The target was a host attachment protein from a Gammaproteobacteria bacterium.

Target sequence: MSGYTIFVADTRHATVFELTQPGAPPRALETLENPFTARHDRDLGADAPGSVVMRTGRDGGGAGSRRTSFQARRSHKQHAVEQFARQLAERITLAARDNHGKGLVLVAAPRFLAEVRSHLPKSAQQHIVREVPRDLAGLPAAALQHRLAEALQPMND

Starting minibinder sequence: MSEAERRFRRALLSPEAMRISTALEELSYALEERGDREGERRVRRMLRTIFSLREEAARAAAQ

Predicted complex (target, then binder):
Amino acid sequence: MSGYTIFVADTRHATVFELTQPGAPPRALETLENPFTARHDRDLGADAPGSVVMRTGRDGGGAGSRRTSFQARRSHKQHAVEQFARQLAERITLAARDNHGKGLVLVAAPRFLAEVRSHLPKSAQQHIVREVPRDLAGLPAAALQHRLAEALQPMND
Amino acid sequence: MSEAERRFRRALLSPEAMRISTALEELSYALEERGDREGERRVRRMLRTIFSLREEAARAAAQ
């Protein structure tokens, strides 16, 4: 009946939790890592020559823009964040279709939360009952449990 | 379910309503940092009401 699927994310990682009720320990279901922010490989995928590609941008993104100086001036970190936000939004959309009556909760810092939301279709957004505009992705499990219980505590009446 | 109730639930679960509640939550954080406990408490009470209504509407829509 009451339950939540909770996405706790920052620009590098997202963890999907199931929470059966406020105050219960959240159970991690899945972890997503941003493959685009490898710290030691930050430029490798963007500048690799040959058949490589910037996120398949030459082939898959040809509808947008070709390689331009705008891409060269934008930090690869910014691009990686946008790509992860889109990937995460796709996973949230999938969860919204199969939510089994659970409310969806998104937890991320305000800027990243807005980026993720911009990629969500309205049908998925309807299943989101709460956004928590805080970066909680680095919290230990006990602290995260406490913060989620506080955020999701129902009214007494 | 009446049409008025259906319209209410749709509005409450809209992306626009979510953005408003998210902005209010950010305001509550700013009030906390400023030390304005009364202002923070008032904003948090409003947020708890909104989230309670939203959860009820979301569960009803999923049923």

Every structure and binding effect here was computed, and none was measured.

Engineered into the starting binder in trial 1, the R19D substitution loosened predicted binding. It reversed a charge on helix 2, but neither version had a reliable position on the target, so contacts could not tell us why. The start remained the working design.

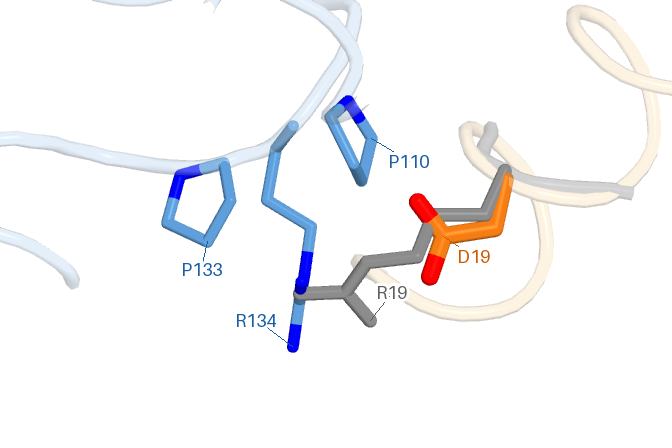
R19D near target P110, P133 and R134, with the old binder overlaid on the new pose, the old side chain gray, the new one orange and target residues blue. Dashes in these pictures mark polar contacts in a single prediction; the text goes by what most predictions agree on, which may be fewer bonds.

When Y29E was introduced in trial 2, predicted binding declined. An aromatic ring on helix 2 became an acid, and with the binder's placement still uncertain, there was no interface to interpret. It was dropped.

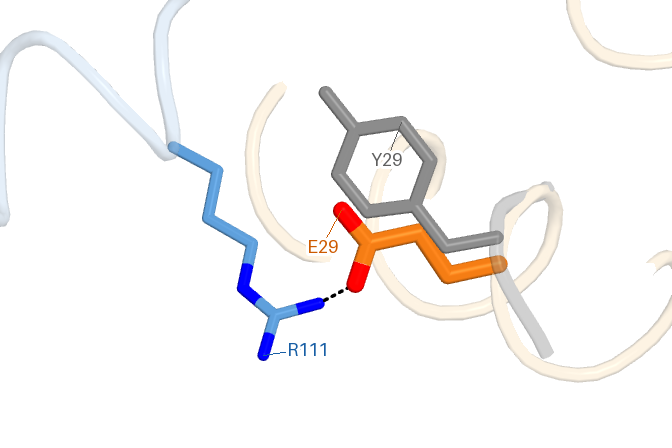
Y29E near target R111, with the old binder overlaid on the new pose.

The bottom line on trial 3, with L13I in helix 1 and T22V and Y29W in helix 2, was poorer predicted binding. These hydrophobic replacements did not settle the binder on the target, and none was kept.

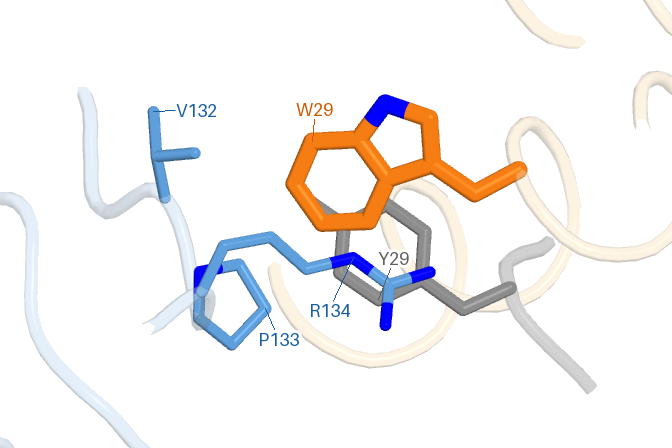
Y29W with target V132, P133 and R134.

In trial 4, the E26H substitution weakened modelled binding. Trading an acid on helix 2 for histidine left the pose unresolved and the decline unexplained, so the starting sequence stayed.

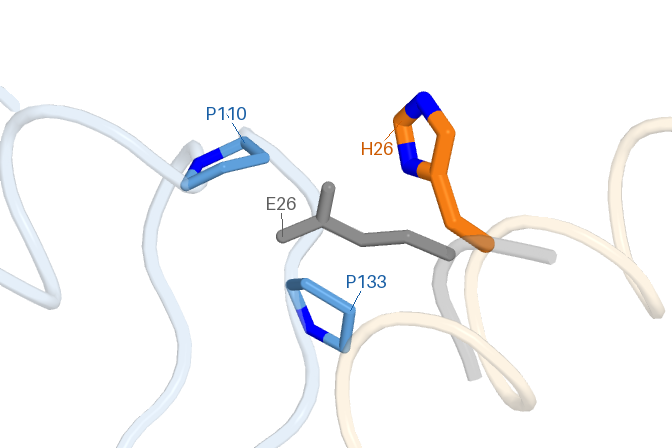
E26H with target P110 and P133.

When A58F went into the working design in trial 5, predicted binding improved. Now we had a credible pose, with the new ring on helix 3 resting against target K102, G103, H127 and V129. Glycine leaves room for a large neighbor, while valine and histidine offer surfaces to lean on, so phenylalanine probably supplied an anchor that alanine was too short to provide. A58F was carried forward.

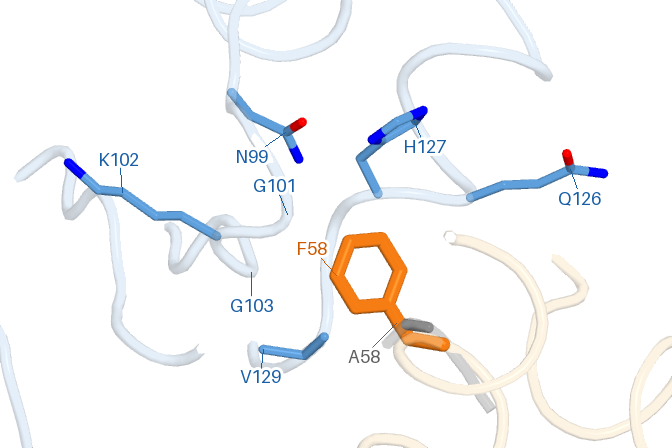
A58F with target G101, K102, G103, H127 and V129 among the surrounding residues.

For P15D, in trial 6, the verdict was much poorer predicted binding. The binder's proline, at the start of helix 2, had sat against target Q125, and with aspartate the pose became unreliable. Proline's rigidity or its compact nonpolar surface may have mattered here, and it stayed.

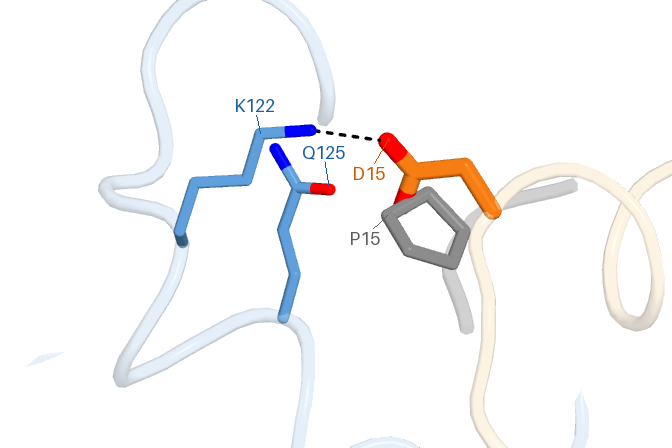
P15D with target K122 and Q125.

Built in together in trial 7, E25R, Y29W and T49D sharply loosened predicted binding. On the binder, E25 had formed a salt bridge with target R130 and touched P133, Y29 had lain against P133 and R134, and T49 had only grazed M155. The variant had no dependable pose and was discarded. Arginine facing R130 could have been repulsive, but we could not separate that from the other changes.

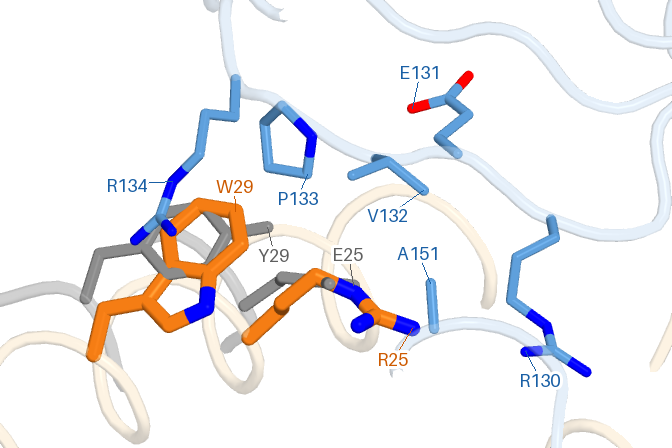
E25R and Y29W with target R130 through R134 and A151.

When M18S, Y29W and F51Y were combined in trial 8, modelled binding fell steeply. Binder M18 had stretched across target I128 through E131, Y29 had covered P133 and R134, and F51 had leaned on R130. No convincing pose survived. Serine gave up much of methionine's nonpolar surface, a plausible cost, though no single substitution could be blamed. All were dropped.

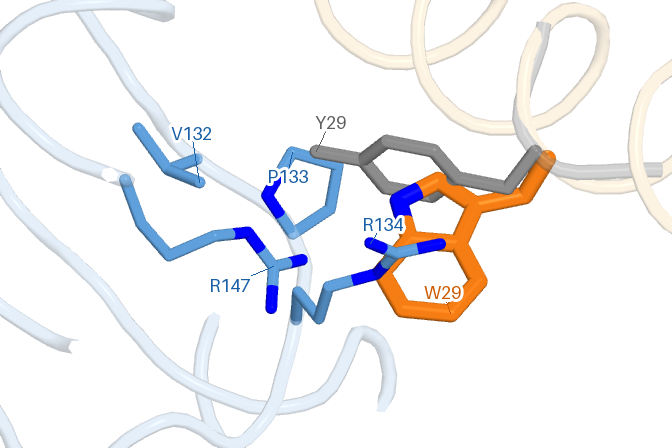
Y29W near target V132, P133, R134 and R147, with the variant overlaid on the earlier design's pose.

Trial 9 came down to Y29Q alone, and to poorer predicted binding. Where the binder's tyrosine had packed against target P133 and R134, glutamine merely brushed them. A broad ring can lie along proline and arginine in a way a slender amide cannot, which probably explained the loss. Tyrosine stayed.

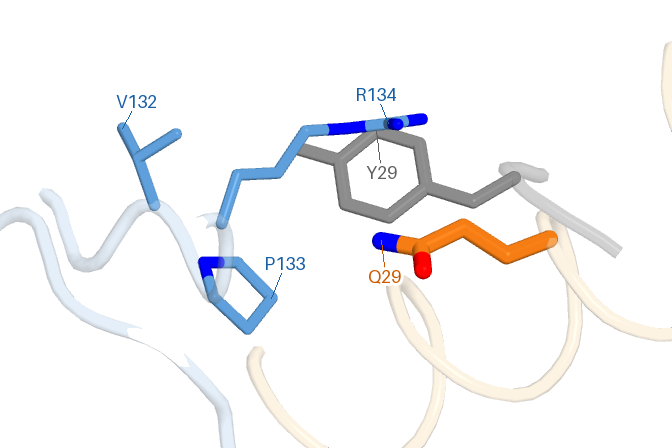
Y29Q with target V132, P133 and R134.

Placed in the working design in trial 10, L13F weakened predicted binding. On helix 1, phenylalanine turned leucine's glancing contact with target Q126 into real packing. Elsewhere, though, binder M18 left R130 and picked up R117, and binder R59 lost its hydrogen bond to the backbone of G101. The bulkier ring may have bought its local contact by shifting the binder, and it was not kept.

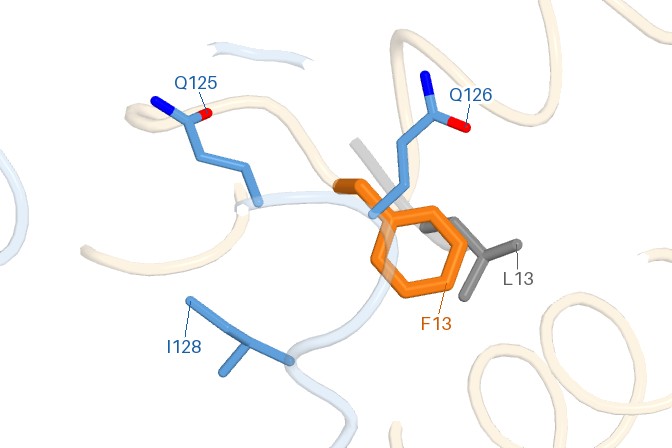
L13F with target Q125, Q126 and I128.

When L13M, P15V and Y29L were introduced in trial 11, computed binding declined. Methionine still only skimmed target Q126, valine extended beyond Q125 to K122 and Q126, and leucine held R134 but let go of P133. Binder R54 gained a hydrogen bond to the I128 backbone while leaving V129, E55 stopped packing against Y4, and F58 slipped off K102. Those losses apparently outweighed the gains, and the set was dropped.

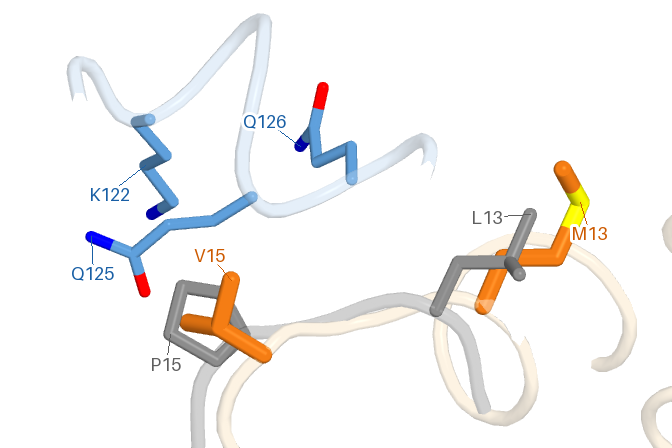
P15V and L13M with target K122, Q125 and Q126.

The bottom line on E26F, Y29Q and F58Q, in trial 12, was far poorer predicted binding. Binder E26 had rested on target P110 and P133, Y29 on P133 and R134, and F58 on the patch around V129. The variant could no longer be placed reliably. Y29Q had been costly alone, and removing the ring at 58 likely added to the damage. None was retained.

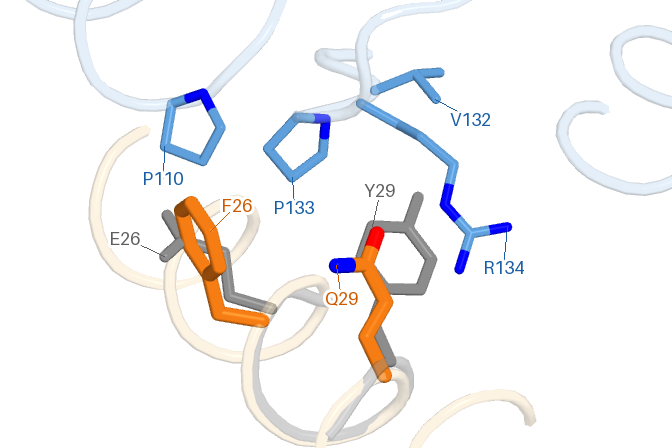
E26F and Y29Q near target P110, V132, P133 and R134, with the variant overlaid on the earlier design's pose.

In trial 13, the P15E substitution loosened predicted binding. The proline's contact with target Q125 again gave way to an uncertain pose, although the penalty was smaller than with aspartate. You might expect an acid to suit the nearby target K122, but neither acid seemed to make up for losing proline, which remained.

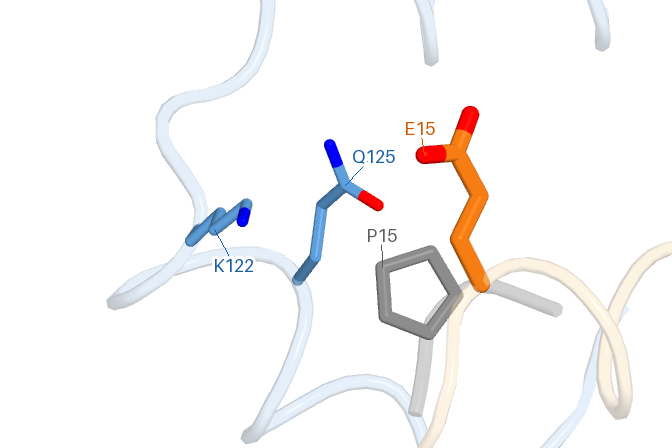
P15E with target K122 and Q125.

When F51D entered the working design in trial 14, predicted binding dropped sharply. The ring on helix 3 had packed against target R130, and aspartate left no trustworthy pose. Opposite charge was not enough: this site seemed to need a broad surface against the arginine's long side chain. The substitution was discarded.

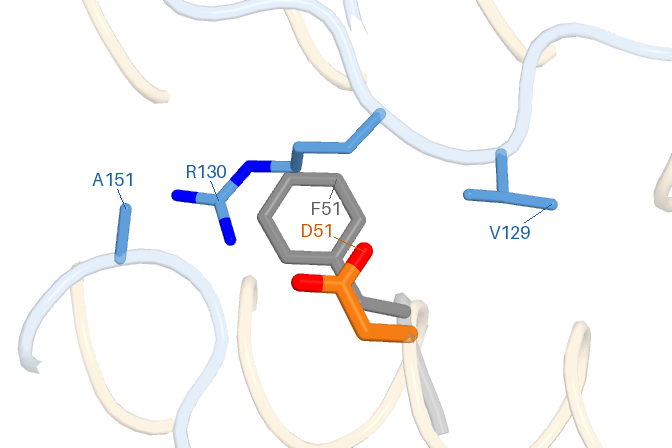
F51D near target V129, R130 and A151, with the variant overlaid on the earlier design's pose.

For M18L, E25A and R48S, in trial 15, the result was improved predicted binding. Leucine kept target I128 and E131 while releasing V129 and R130. Alanine gave up the salt bridge to R130 but stayed on P133, and serine, like arginine before it, touched M155.

Meanwhile, binder T22 settled against E131, R54 formed hydrogen bonds to the backbone of Q125 and I128, and R59 left S2. The smaller side chains may have let the helices seat better, though none could be credited individually. All three joined the working design.

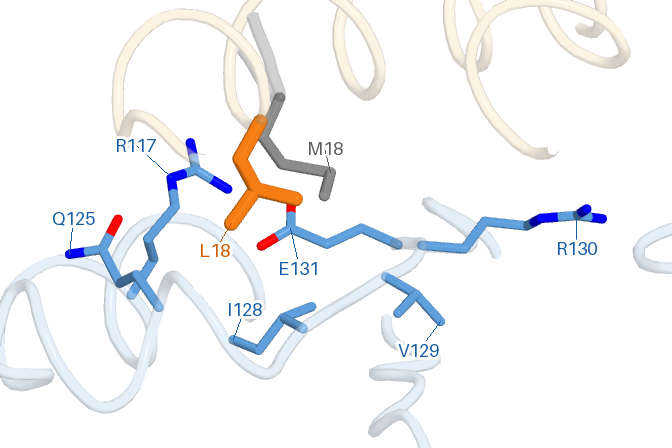
M18L with target R117, Q125 and I128 through E131.

Engineered into helix 3 in trial 16, F51L, F58L and R59T greatly weakened predicted binding. Binder F51 had lain on target R130, F58 had covered G101 through G103, H127 and V129, and R59 had made only faint contact with M1. The pose became doubtful and the set was dropped. Leucine preserved hydrophobicity, so I would suspect the rings' size and flatness mattered, though R59T was not tested separately.

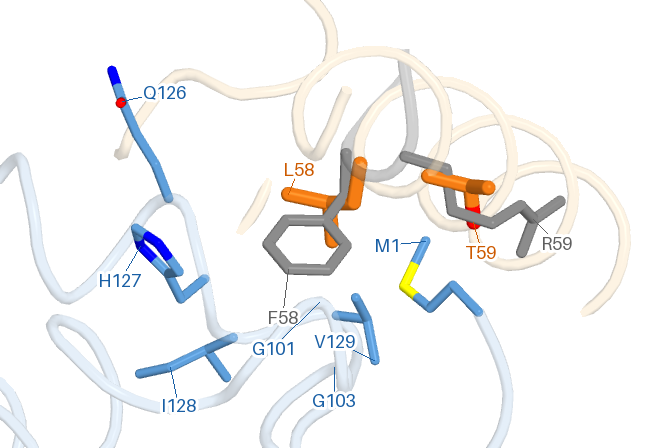
F58L and R59T near target M1, G101, G103, H127 and V129, with the variant overlaid on the earlier design's pose.

When F51Y was introduced alone in trial 17, modelled binding improved. Tyrosine packed against target R130 just as phenylalanine had, and no new hydrogen bond appeared, so the contacts did not explain the gain. It was carried forward. The same substitution had been part of the steep loss in trial 8, which shows how little a combination can tell us about any one member.

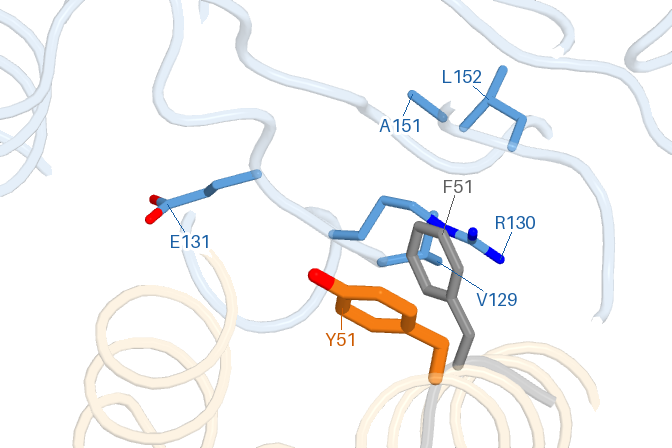
F51Y with target V129, R130, E131, A151 and L152.

The verdict on L18I, A25E and Y51N, in trial 18, was much poorer predicted binding. Each position kept its target neighbors: I128 and E131 for isoleucine, P133 for glutamate, and R130 for asparagine. Yet the restored glutamate did not recover its salt bridge, and binder R54 lost its hydrogen bonds to the backbone of Q125 and I128. A smaller side chain at 51 or different branching at 18 may have disturbed the fit. None was kept.

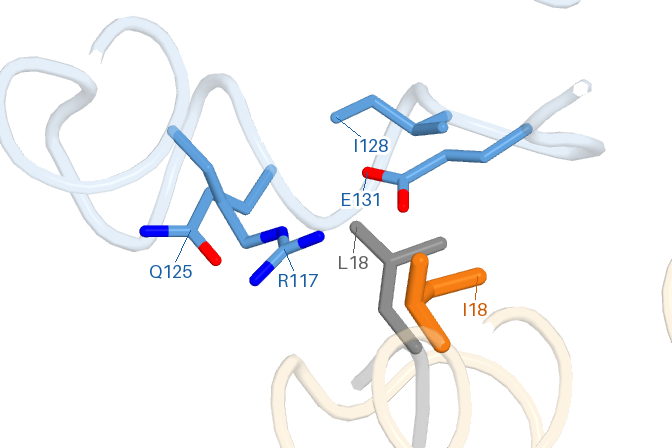
L18I with target R117, Q125, I128 and E131.

Added together in trial 19, Y29F, E55Y and F58L loosened predicted binding. Phenylalanine at 29 preserved the packing on target P133 and R134. Binder E55 had packed against and hydrogen-bonded to Y4 and formed a salt bridge with R130; tyrosine instead bonded to the G3 backbone and touched G103 and V129. Leucine at 58 retained only H127. The changes on helix 3 looked the likelier cause, and the working design stood.

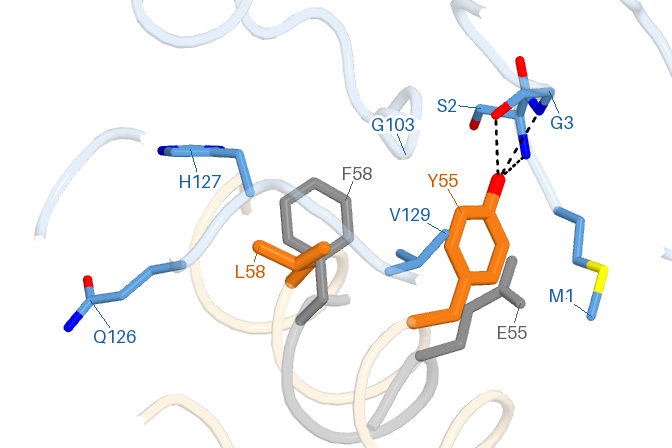
F58L and E55Y with target residues including G3, G103, H127 and V129.

The best design overall was therefore the one from trial 17, carrying M18L, E25A, R48S, F51Y and A58F. It had a confidently modelled interface and far better predicted binding than the start.

Final sequence: MSEAERRFRRALLSPEALRISTALAELSYALEERGDREGERRVRRMLSTIYSLREEAFRAAAQ

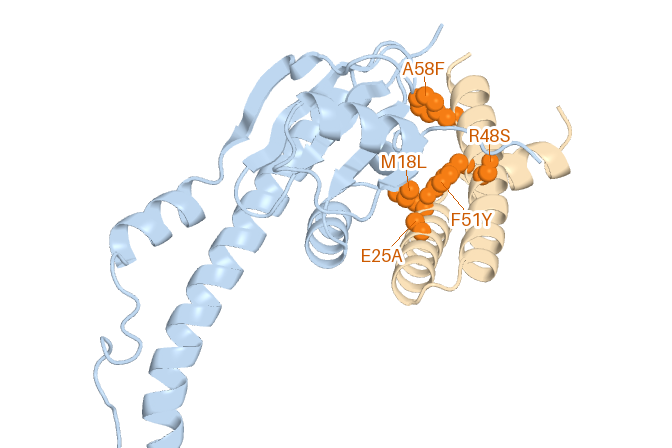
The whole final complex, with the target pale blue, the binder pale orange and side chains that differ from the start as orange spheres.

So what did this target want? Above all, the predictions favored well-placed aromatic rings on the binder: phenylalanine at 58 against target G101 through G103, H127 and V129, tyrosine at 51 against R130, and tyrosine at 29 against P133 and R134. Each of these positions had support from a single substitution.

Around the rings, the favored design used polar side chains, although their individual contributions were not isolated. Binder R54 hydrogen-bonded to the backbone of target Q125 and I128, E55 engaged Y4 and R130, and T22 hydrogen-bonded to E131. Compact nonpolar residues filled out the surface, with proline at 15 against K122 and Q125, leucine at 18 against I128 and E131, and alanine at 25 against P133. The last two were supported only as part of a combination.

The predictions argued against acids in place of P15, extra bulk at 13, and smaller, nonaromatic side chains at 29, 51 or 58. They also gave no reason to chase the target's positive charges with acids at the expense of packing, since aspartate at 51 fared badly and the salt bridge from 25 was dispensable. What they favored was a close fit along target Q125 through R134, with the rings and the backbone hydrogen bonds in place together.